# Side-chain replacements in a minibinder for methionyl-tRNA formyltransferase

The starting design was a helical minibinder of 66 residues, set against lysine-rich loops of methionyl-tRNA formyltransferase from Gammaproteobacteria.

Target sequence: MTKKQINIGFAGTPELAFKHFQTIINDSDFNVKFVLTQPVSKSGRGLKNYEYSLQKSDINVPIISPHSLSDVGLEDKICSYEIDILVVVAYGKILPSWILDFAKFGCLNVHFSLLPLYRGASPIQRSIENGERESGITFMKLEEKMDAGPIYLQKKIIIKDLDFFEVEEKLIKLSLENLNGVIKNIVWDSLQAYEQNDSLASYAEKISKNEGEINWRGDLTSIQNRFNAFKKWPQNFFMLNGKKIKVLDIETDPLNIGNSGFVSHVTQDSIGVYCNNGCILIKELQFPGKKIINARDFFNSKRDIISVGEELS

Starting binder: MFFPNEVDVREFFELDDEQFSKLDALFDEFKIEADDPYSEEFIDALIEFLSENSKYGREEVEELLR

Predicted structure:
């Protein structure tokens, strides 16, 4: 006798969600009953990705893209599918209680932190910014309170000295490798979730764009951590004559000490700027609307723009 | 259509580094933060920008953004 297939609803919108959907649809133990996705985000490319994947696999799954989760008839339509579990990945809207409750096993979500640490919008960036040695993923049951639901499984990785792209890649891989097993353990084996300890909670606040401005009053480690954390968005920059100058690559020199914010040198190797306990060595930068250039190209063509001994913002 | 931030716009419209730098400046001009709703003025500016700076034509861009 074969095990009964698991009836899955899937909710998600961005490319990350689509990657998880692909892992689910490729598992013969799962029967995907519908995809819930938003019409107002990457719906052109994202929606086409779902449609193409289903056509290529010769699988007929409804794709539902409501204007609002309050749309007339939506609740009845979705609840009629009688799913075992709803898998929610980066859907992007607050889920009403009827969605949270209608599936036999509720809603499964993955969060890119070791909950209760780093609840909220920016767990990856804030973990890197704060210099965490480790992070991970948490599979949890969704509840009304954001990122506070009970935990099914956590998996750890070491993130020390990694940038946003490296950490994100590792966490996505870890999530994709474990998702299907977690679903099966919940539905077939009645895996129980355990409550989070709210007294241990910390929050990963949403990042504002101005946080990408390099704080030359910081120490080497703090500046390096923020550089690594914000590499994708908002990126890292300093202001020069009212222009945002993007910094795309840095090194550090703890032995070159001077007054924070002052330019220590402009050479073919780097543009040095003192911070609290050393020197930040800018290796690549980008002026507004221009190509990314390295320090050598800057020295040869633009060195008069930044003077040794000048104080930067 | 709604994009969480300008990196999402870059990825969808496949902008290179120079085009993205210009897009970033446009977001700065309108002070758009992550997940901010787009004003009508910003949508108009974004359509103009993407029509001139992506592989998509104006009609396609308008259909995606309006």
């Amino acid at each position: 006798m074969t095990k009964k297939q698991i009836n899955i609803g899937f909710a998600g919108t961005p490319e990350l969600a689509f990657k998880h959907f692909q892992t689910i649809i490729n598992d013969s133990d799962f029967n995907v009953k519908f995809v819930l996705t938003q019409p107002v985000s990457k719906s052109g490319r994202g929606l086409k990705n779902y449609e193409y994947s289903l056509q290529k696999s010769d699988i007929n799954v409804p794709i539902i893209s409501p204007h609002s989760l309050s749309d007339v008839g939506l609740e009845d339509k979705i609840c009629s599918y009688e799913i075992d579990i709803l898998v929610v990945v980066a859907y992007g809207k607050i889920l009403p209680s009827w969605i949270l409750d209608f599936a036999k096993f509720g809603c499964l979500n993955v969060h890119f932190s070791l909950l209760p640490l780093y609840r909220g919008a920016s767990p990856i960036q804030r973990s890197i910014e704060n210099g965490e040695r480790e992070s991970g993923i948490t599979f949890m049951k969704l509840e009304e309170k954001m990122d506070a639901g009970p935990i099914y499984l956590q998996k750890k990785i070491i993130i020390k000295d990694l940038d946003f792209f490296e950490v994100e890649e590792k966490l996505i891989k870890l999530s994709l490798e474990n998702l299907n097993g977690v679903i099966k353990n919940i539905v077939w084996d009645s895996l129980q979730a355990y409550e989070q300890n709210d007294s241990l909670a910390s929050y990963a606040e949403k990042i504002s764009k101005n946080e990408g401005e390099i704080n030359w009053r910081g120490d080497l480690t703090s500046i390096q951590n923020r550089f690594n954390a914000f590499k994708k968005w908002p990126q890292n920059f300093f202001m020069l004559n009212g222009k945002k100058i993007k910094v795309l690559d840095i090194e550090t020199d703890p032995l070159n000490i001077g007054n924070s914010g002052f330019v220590s040198h402009v050479t073919q190797d780097s543009i040095g700027v003192y911070c609290n306990n050393g020197c930040i060595l800018i290796k690549e930068l980008q002026f507004p609307g221009k190509k990314i250039i390295n320090a050598r190209d800057f020295f040869n063509s633009k060195r008069d723009i930044i003077s040794v001994g000048e104080e930067l913002s | 259509m709604f994009f969480p931030n300008e990196v999402d716009v870059r990825e969808f419209f496949e902008l290179d580094d120079e085009q993205f730098s210009k897009l970033d400046a446009l977001f700065d001009e309108f002070k758009i933060e992550a997940d901010d709703p787009y004003s009508e003025e910003f949508i108009d500016a974004l359509i103009e920008f993407l029509s001139e700076n992506s592989k998509y034509g104006r009609e396609e861009v308008e259909e995606l953004l309006r």

All structures and outcomes here were computed predictions, not laboratory measurements.

The binder's Asn5, Glu6 and Val7, where helix 1 began, gathered around target Trp233. Helix 2 ran along the target loop from Gln286 to Ile292 and presented Asp24 and Asp28 to a cluster of target lysines, Lys209, Lys244 and Lys246. The binder's next loop met target residues 206 to 209.

Each mutant was made from, and compared with, the best design so far, called the template.

## Val7Leu, Asp8Ser, Ala34Pro and Glu48Gln

Val7 lay against target Lys232 and Trp233, while loop residue Ala34 touched Trp233 and made a backbone hydrogen bond with target Lys206. Asp8 and Glu48 had no lasting contacts. Predicted affinity fell sharply on their replacement. Leu7 kept valine's partners, but Pro34 lacked the hydrogen bond, and binder Glu33 released target Ser208 and Lys209. Proline may have constrained the loop unfavorably.

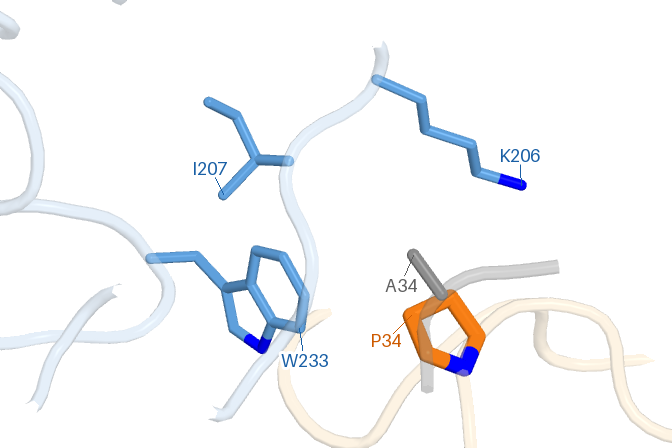
Ala34Pro near target Lys206 and Trp233, with the old side chain gray, the new one orange and target residues blue. Dashes in these pictures mark polar contacts in a single prediction; the discussion ignores those that don't recur across predictions.

## Glu6Tyr, Asp24Gly and Asp28Gln

These acids all formed salt bridges with target Lys209; both aspartates also reached target Lys244, and Asp24 reached Lys246. The modelled interface deteriorated severely, and the binder could not be placed reliably. Lost charge complementarity was the likely cause.

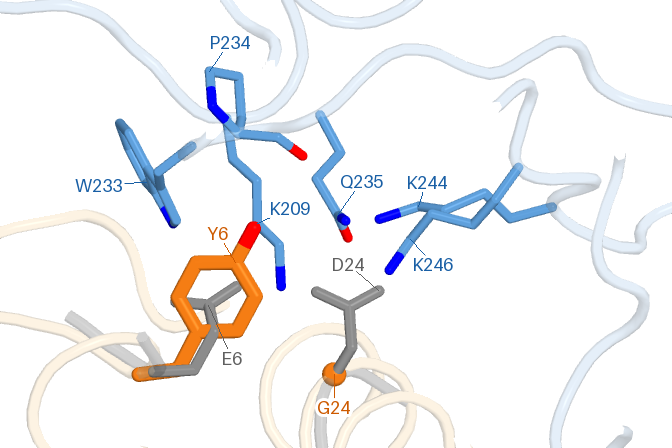
Asp24Gly and Glu6Tyr, overlaid on the template's pose, near target Lys209, Trp233, Lys244 and Lys246.

## Phe2Tyr, Glu18Arg and Phe20Met

Glu18 of helix 2 rested against target Lys290 and Lys291. Phe2 only grazed target Val40, and Phe20 target Gln235 and Lys246. A large fall in predicted affinity followed, with no dependable binding geometry. Arginine may have been repelled by the lysines, although its effect was not isolated.

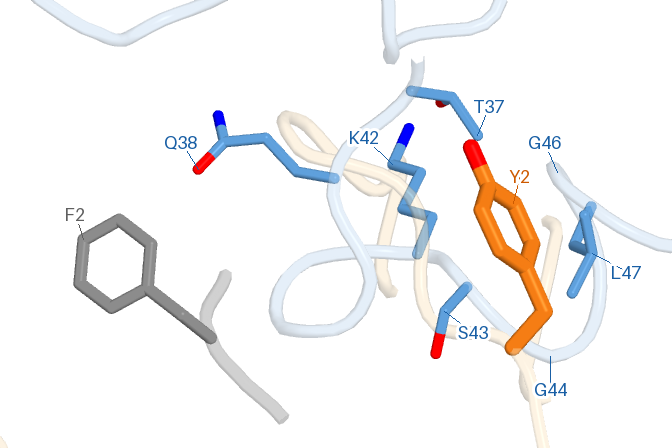
Phe2Tyr, overlaid on the template's pose, near target Gln38, Lys42 and Ser43.

## Phe12His, Glu14Leu, Asp24Tyr and Phe27Glu

Phe12 of helix 1 leaned on target Gly44 and Arg45, Asp24 bridged the lysine cluster, Phe27 brushed target Lys209, and Glu14 had no regular partner. Predicted affinity fell steeply, leaving the binder's position uncertain. Tyrosine could not replace aspartate's charge, and losing the phenylalanines may also have disturbed the fold.

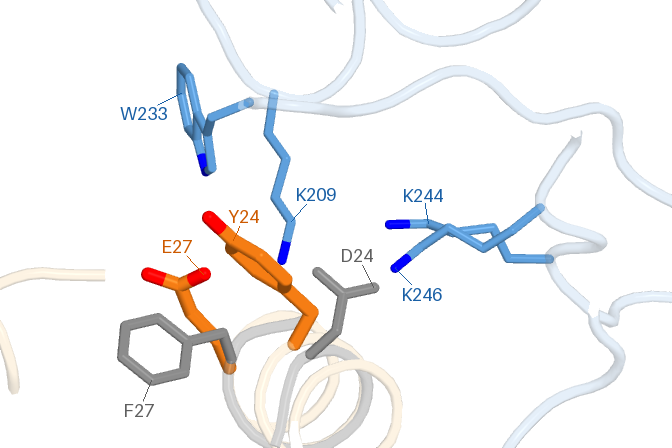
Asp24Tyr and Phe27Glu, overlaid on the template's pose, near target Lys209, Lys244 and Lys246.

## Asp8Glu, Phe20Ile, Ser21Met and Ala34Glu

Ser21 of helix 2 hydrogen-bonded to the backbone of target Gly289, and Ala34 met target Lys206 and Trp233. Phe20 made marginal contact, and Asp8 none that persisted. The modelled interface deteriorated greatly, and no trustworthy arrangement emerged. One possible reason was that methionine added bulk while removing serine's hydroxyl.

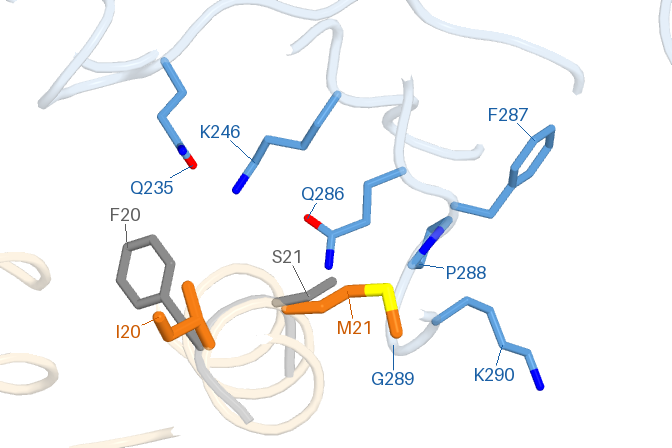
Ser21Met and Phe20Ile, overlaid on the template's pose, near target Gln235, Lys246 and Gly289.

## Val7Leu, Asp8Ser, Lys22Gln and Ala34Pro

Three replacements from the first mutant returned, joined by one at Lys22, which lay against target Gly289. Predicted affinity again fell sharply. Gln22 only skimmed that glycine, and Pro34 this time kept the bond to target Lys206. Both proline mutants lost binder Glu33's hydrogen bond to the target Lys209 backbone, suggesting a shared weakness in the loop.

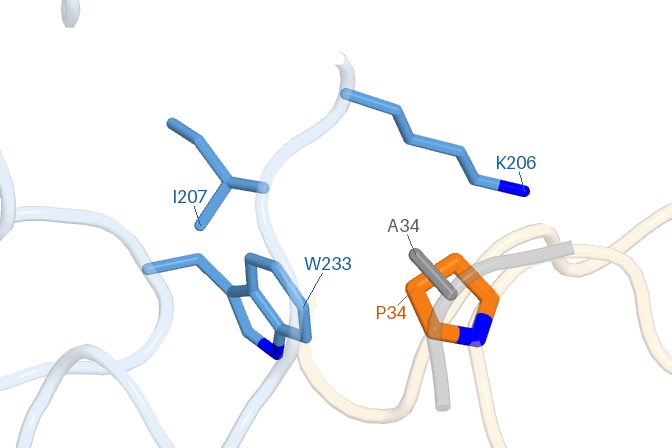
Ala34Pro beside target Lys206, Ile207 and Trp233.

## Glu6Ser, Val7Gln, Ser21Gln and Lys22Leu

Glu6 and Val7 adjoined target Trp233, while Ser21 and Lys22 met target Gly289. Replacing them made the modelled interface deteriorate badly, with no reliable placement. Disturbing both patches probably contributed, as did removing Glu6's charge from beside target Lys209.

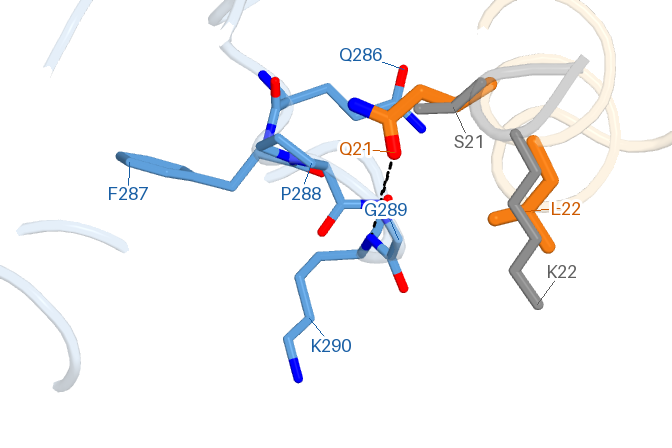
Ser21Gln and Lys22Leu beside target residues Gln286 to Lys290.

## Phe2Val, Glu11Asp and Asp28Ser

Asp28 paired with target Lys209 and Lys244, whereas Phe2 and Glu11 merely brushed target Val40 and Lys232, respectively. Predicted affinity fell far below the template's, and the binding mode was unresolved. Serine's inability to form salt bridges offered the simplest explanation.

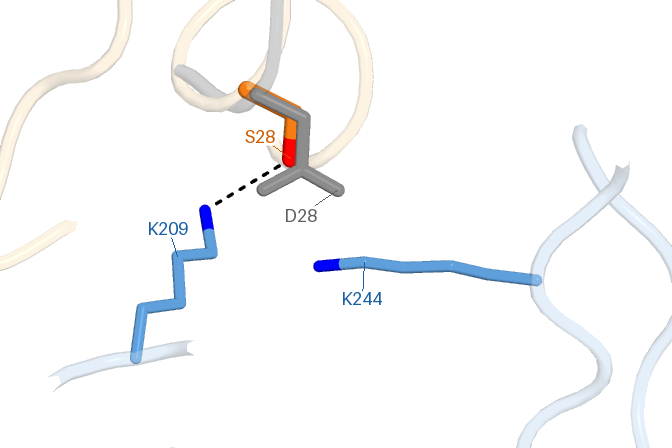
Asp28Ser beside target Lys209 and Lys244.

## Glu6Lys, Asp8Tyr, Glu14Asp and Asp28Gln

Glu6 and Asp28 shared target Lys209, while Asp8 and Glu14 lacked stable partners. The modelled interface deteriorated severely, leaving no credible orientation. Reversing one charge and neutralizing another probably turned attraction into repulsion.

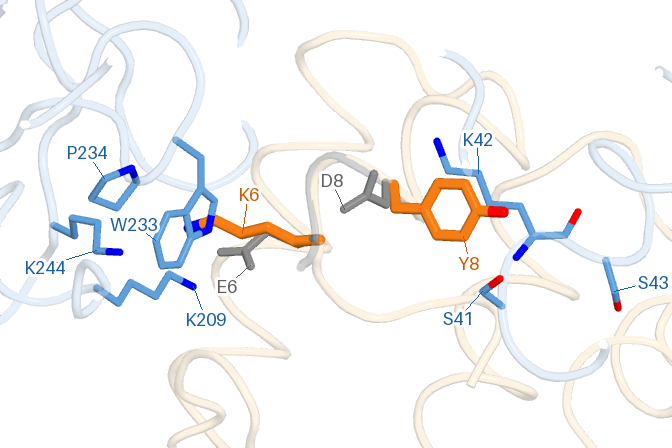
Asp8Tyr and Glu6Lys, overlaid on the template's pose, near target Lys42, Lys209 and Trp233.

## Glu11Asp, Phe12Tyr and Asp24Asn

Glu11 grazed target Lys232, Phe12 contacted target Gly44 and Arg45, and Asp24 engaged the lysine cluster. Predicted affinity fell. Asp11 gained a backbone hydrogen bond with Arg45 and Tyr12 kept Gly44, but Asn24 formed no salt bridges. Since asparagine resembles aspartate in shape, the missing charge seemed the likeliest cause.

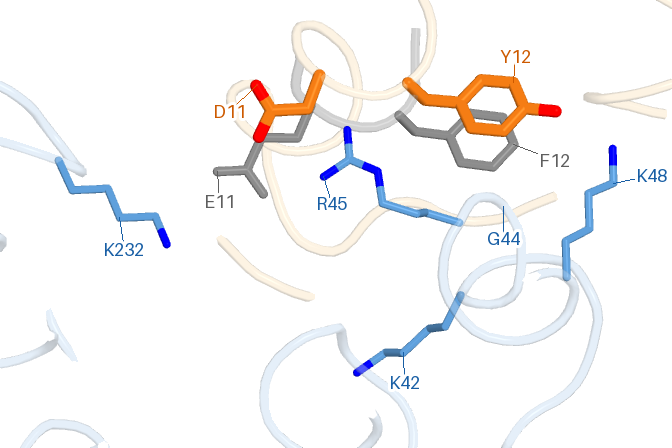
Phe12Tyr and Glu11Asp near target Gly44, Arg45 and Lys232.

## Val7Tyr, Phe20Tyr and Tyr56Phe

Val7 sat against target Lys232 and Trp233, Phe20 skimmed target Gln235 and Lys246, and loop residue Tyr56 had no persistent contact. Predicted affinity rose, and this mutant became the template. Tyr7 retained valine's partners and also reached target Phe165, while Tyr20 remained marginal and Asp24 lost its backbone bond to target Lys209. Broader aromatic packing plausibly explained the gain, although Val7Tyr was never tested alone.

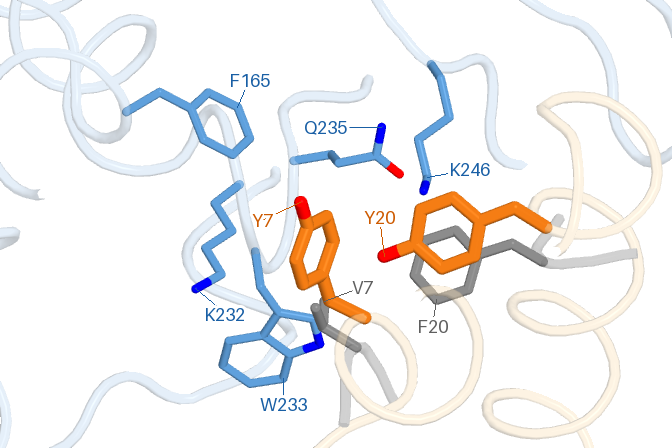
Val7Tyr and Phe20Tyr near target Phe165, Lys232, Trp233 and Gln235.

## Phe12Tyr, Glu33Asp, Ala34Asn and Leu64Ile

Phe12 now rested on target Arg45, Glu33 bonded to the target Lys209 backbone, and Ala34 met target Lys206 and Trp233. Leu64 of helix 4 contacted target Ser43 and Lys48. The modelled interface improved, and all four replacements were carried forward.

Asn34 kept alanine's contacts, settled against Lys206 and added a hydrogen bond to the target Ile207 backbone. Asp33 held Lys209 and touched target Ser208, Tyr12 stayed on Arg45, and Asp24 recovered its backbone bond. A better-fitting loop apparently outweighed the fading contacts at Ile64.

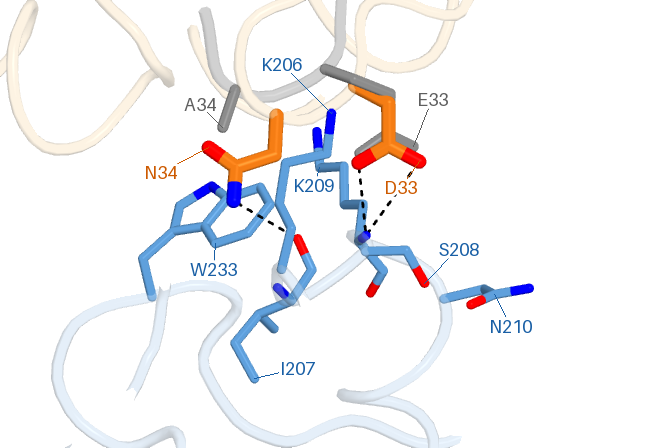
Glu33Asp and Ala34Asn beside target residues Lys206 to Asn210 and Trp233.

## Tyr12Lys, Phe27Trp and Asn34Met

Tyr12 lay on target Arg45, Phe27 brushed target Lys209, and Asn34 held target Lys206, Ile207 and Trp233. Predicted affinity fell. The binder shifted, with Lys12 hydrogen-bonding to target Asn49, Trp27 still marginal and Met34 disengaged. Asp33 also lost its bond to Lys209, suggesting that asparagine had helped secure the loop.

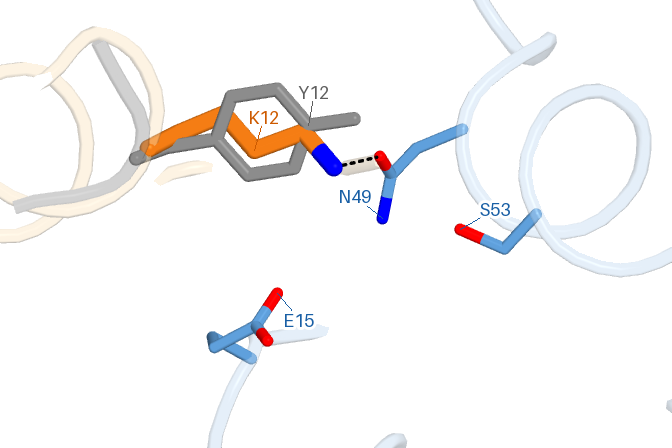
Tyr12Lys near target Glu15, Asn49 and Ser53, with the template overlaid on the new pose.

## Ser21Gly, Lys31Gly, Asp35Gly and Glu63Ala

Ser21 bonded to target Gly289, and Asp35 leaned on target Lys206. Glu63 grazed target Lys42 and Ser43, while Lys31 had no regular partner. The modelled interface deteriorated. Gly21 lost the hydrogen bond, and Gly35 left Lys206. The glycines may also have made the helix and loop too flexible.

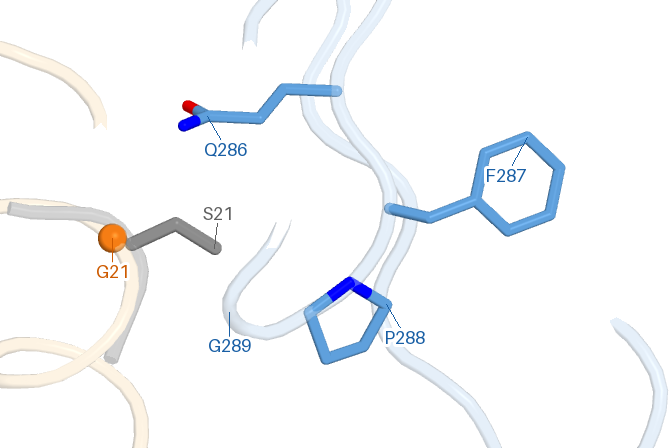
Ser21Gly beside target residues Gln286 to Gly289.

## Glu6Asn, Asp24Lys, Glu62Arg and Glu63Met

Glu6 and Asp24 formed salt bridges within the lysine cluster, whereas Glu62 and Glu63 of helix 4 made little or no contact. Predicted affinity fell heavily, and the binder had no well-defined position. Removing four acids and adding two bases probably made it a poor match for this positive surface.

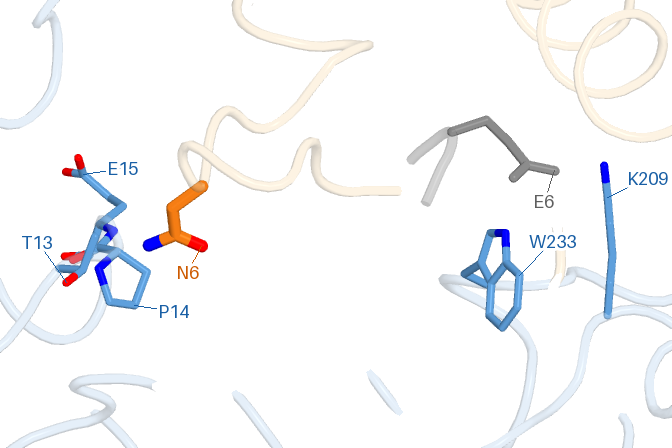
Glu6Asn, overlaid on the template's pose, near target Lys209 and Trp233.

## Phe2Tyr, Glu63Asp and Arg66Gln

Phe2 and Arg66, at the binder's ends, lacked lasting contacts, and Glu63 skimmed target Lys42 and Ser43. Predicted affinity was essentially unchanged, and the template was retained. Asp63 remained peripheral and the other two stayed unengaged, which probably explained the tolerance.

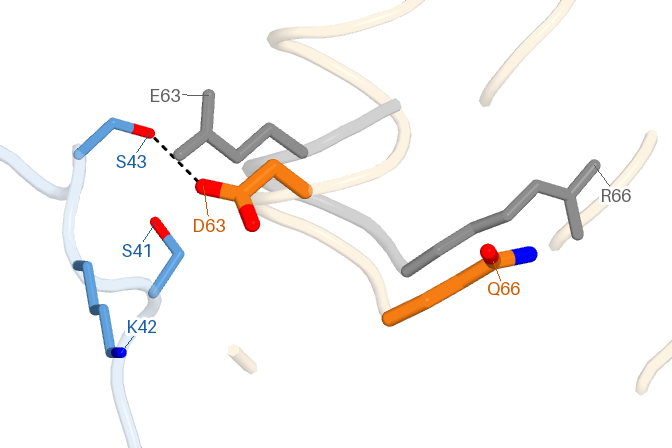
Glu63Asp and Arg66Gln near target Ser41, Lys42 and Ser43.

## The resulting design and the target's preferences

The best design carried Val7Tyr, Phe12Tyr, Phe20Tyr, Glu33Asp, Ala34Asn, Tyr56Phe and Leu64Ile. Its interface was modelled with confidence, and its predicted affinity exceeded that of the starting design.

Final binder: MFFPNEYDVREYFELDDEQYSKLDALFDEFKIDNDDPYSEEFIDALIEFLSENSKFGREEVEEILR

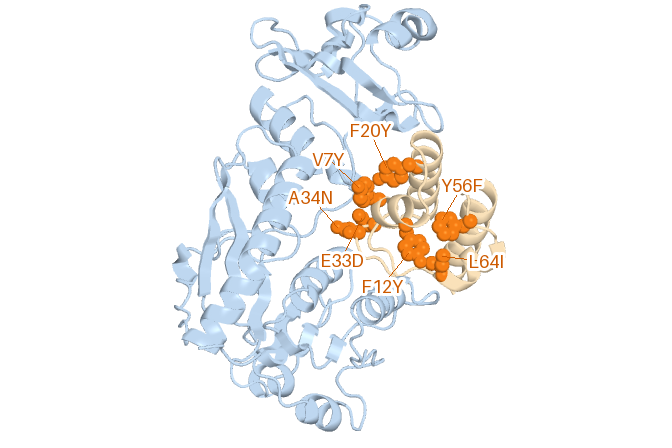
The final complex, with the target pale blue, the binder pale orange and the replaced side chains as orange spheres.

Because replacements always came in groups, preferences at single positions remained inferences. The predictions favored acids at binder positions 6, 24 and 28, facing the target cluster of Lys209, Lys244 and Lys246. They also favored an aromatic Tyr7 against target Phe165, Lys232 and Trp233, and short polar side chains that bonded to the target's backbone: Ser21 to Gly289, Asp33 to Lys209 and Asn34 to Ile207.

They disfavored mutants that neutralized or reversed those acids, placed arginine at position 18, replaced Ser21, or put proline, glutamate or methionine at position 34.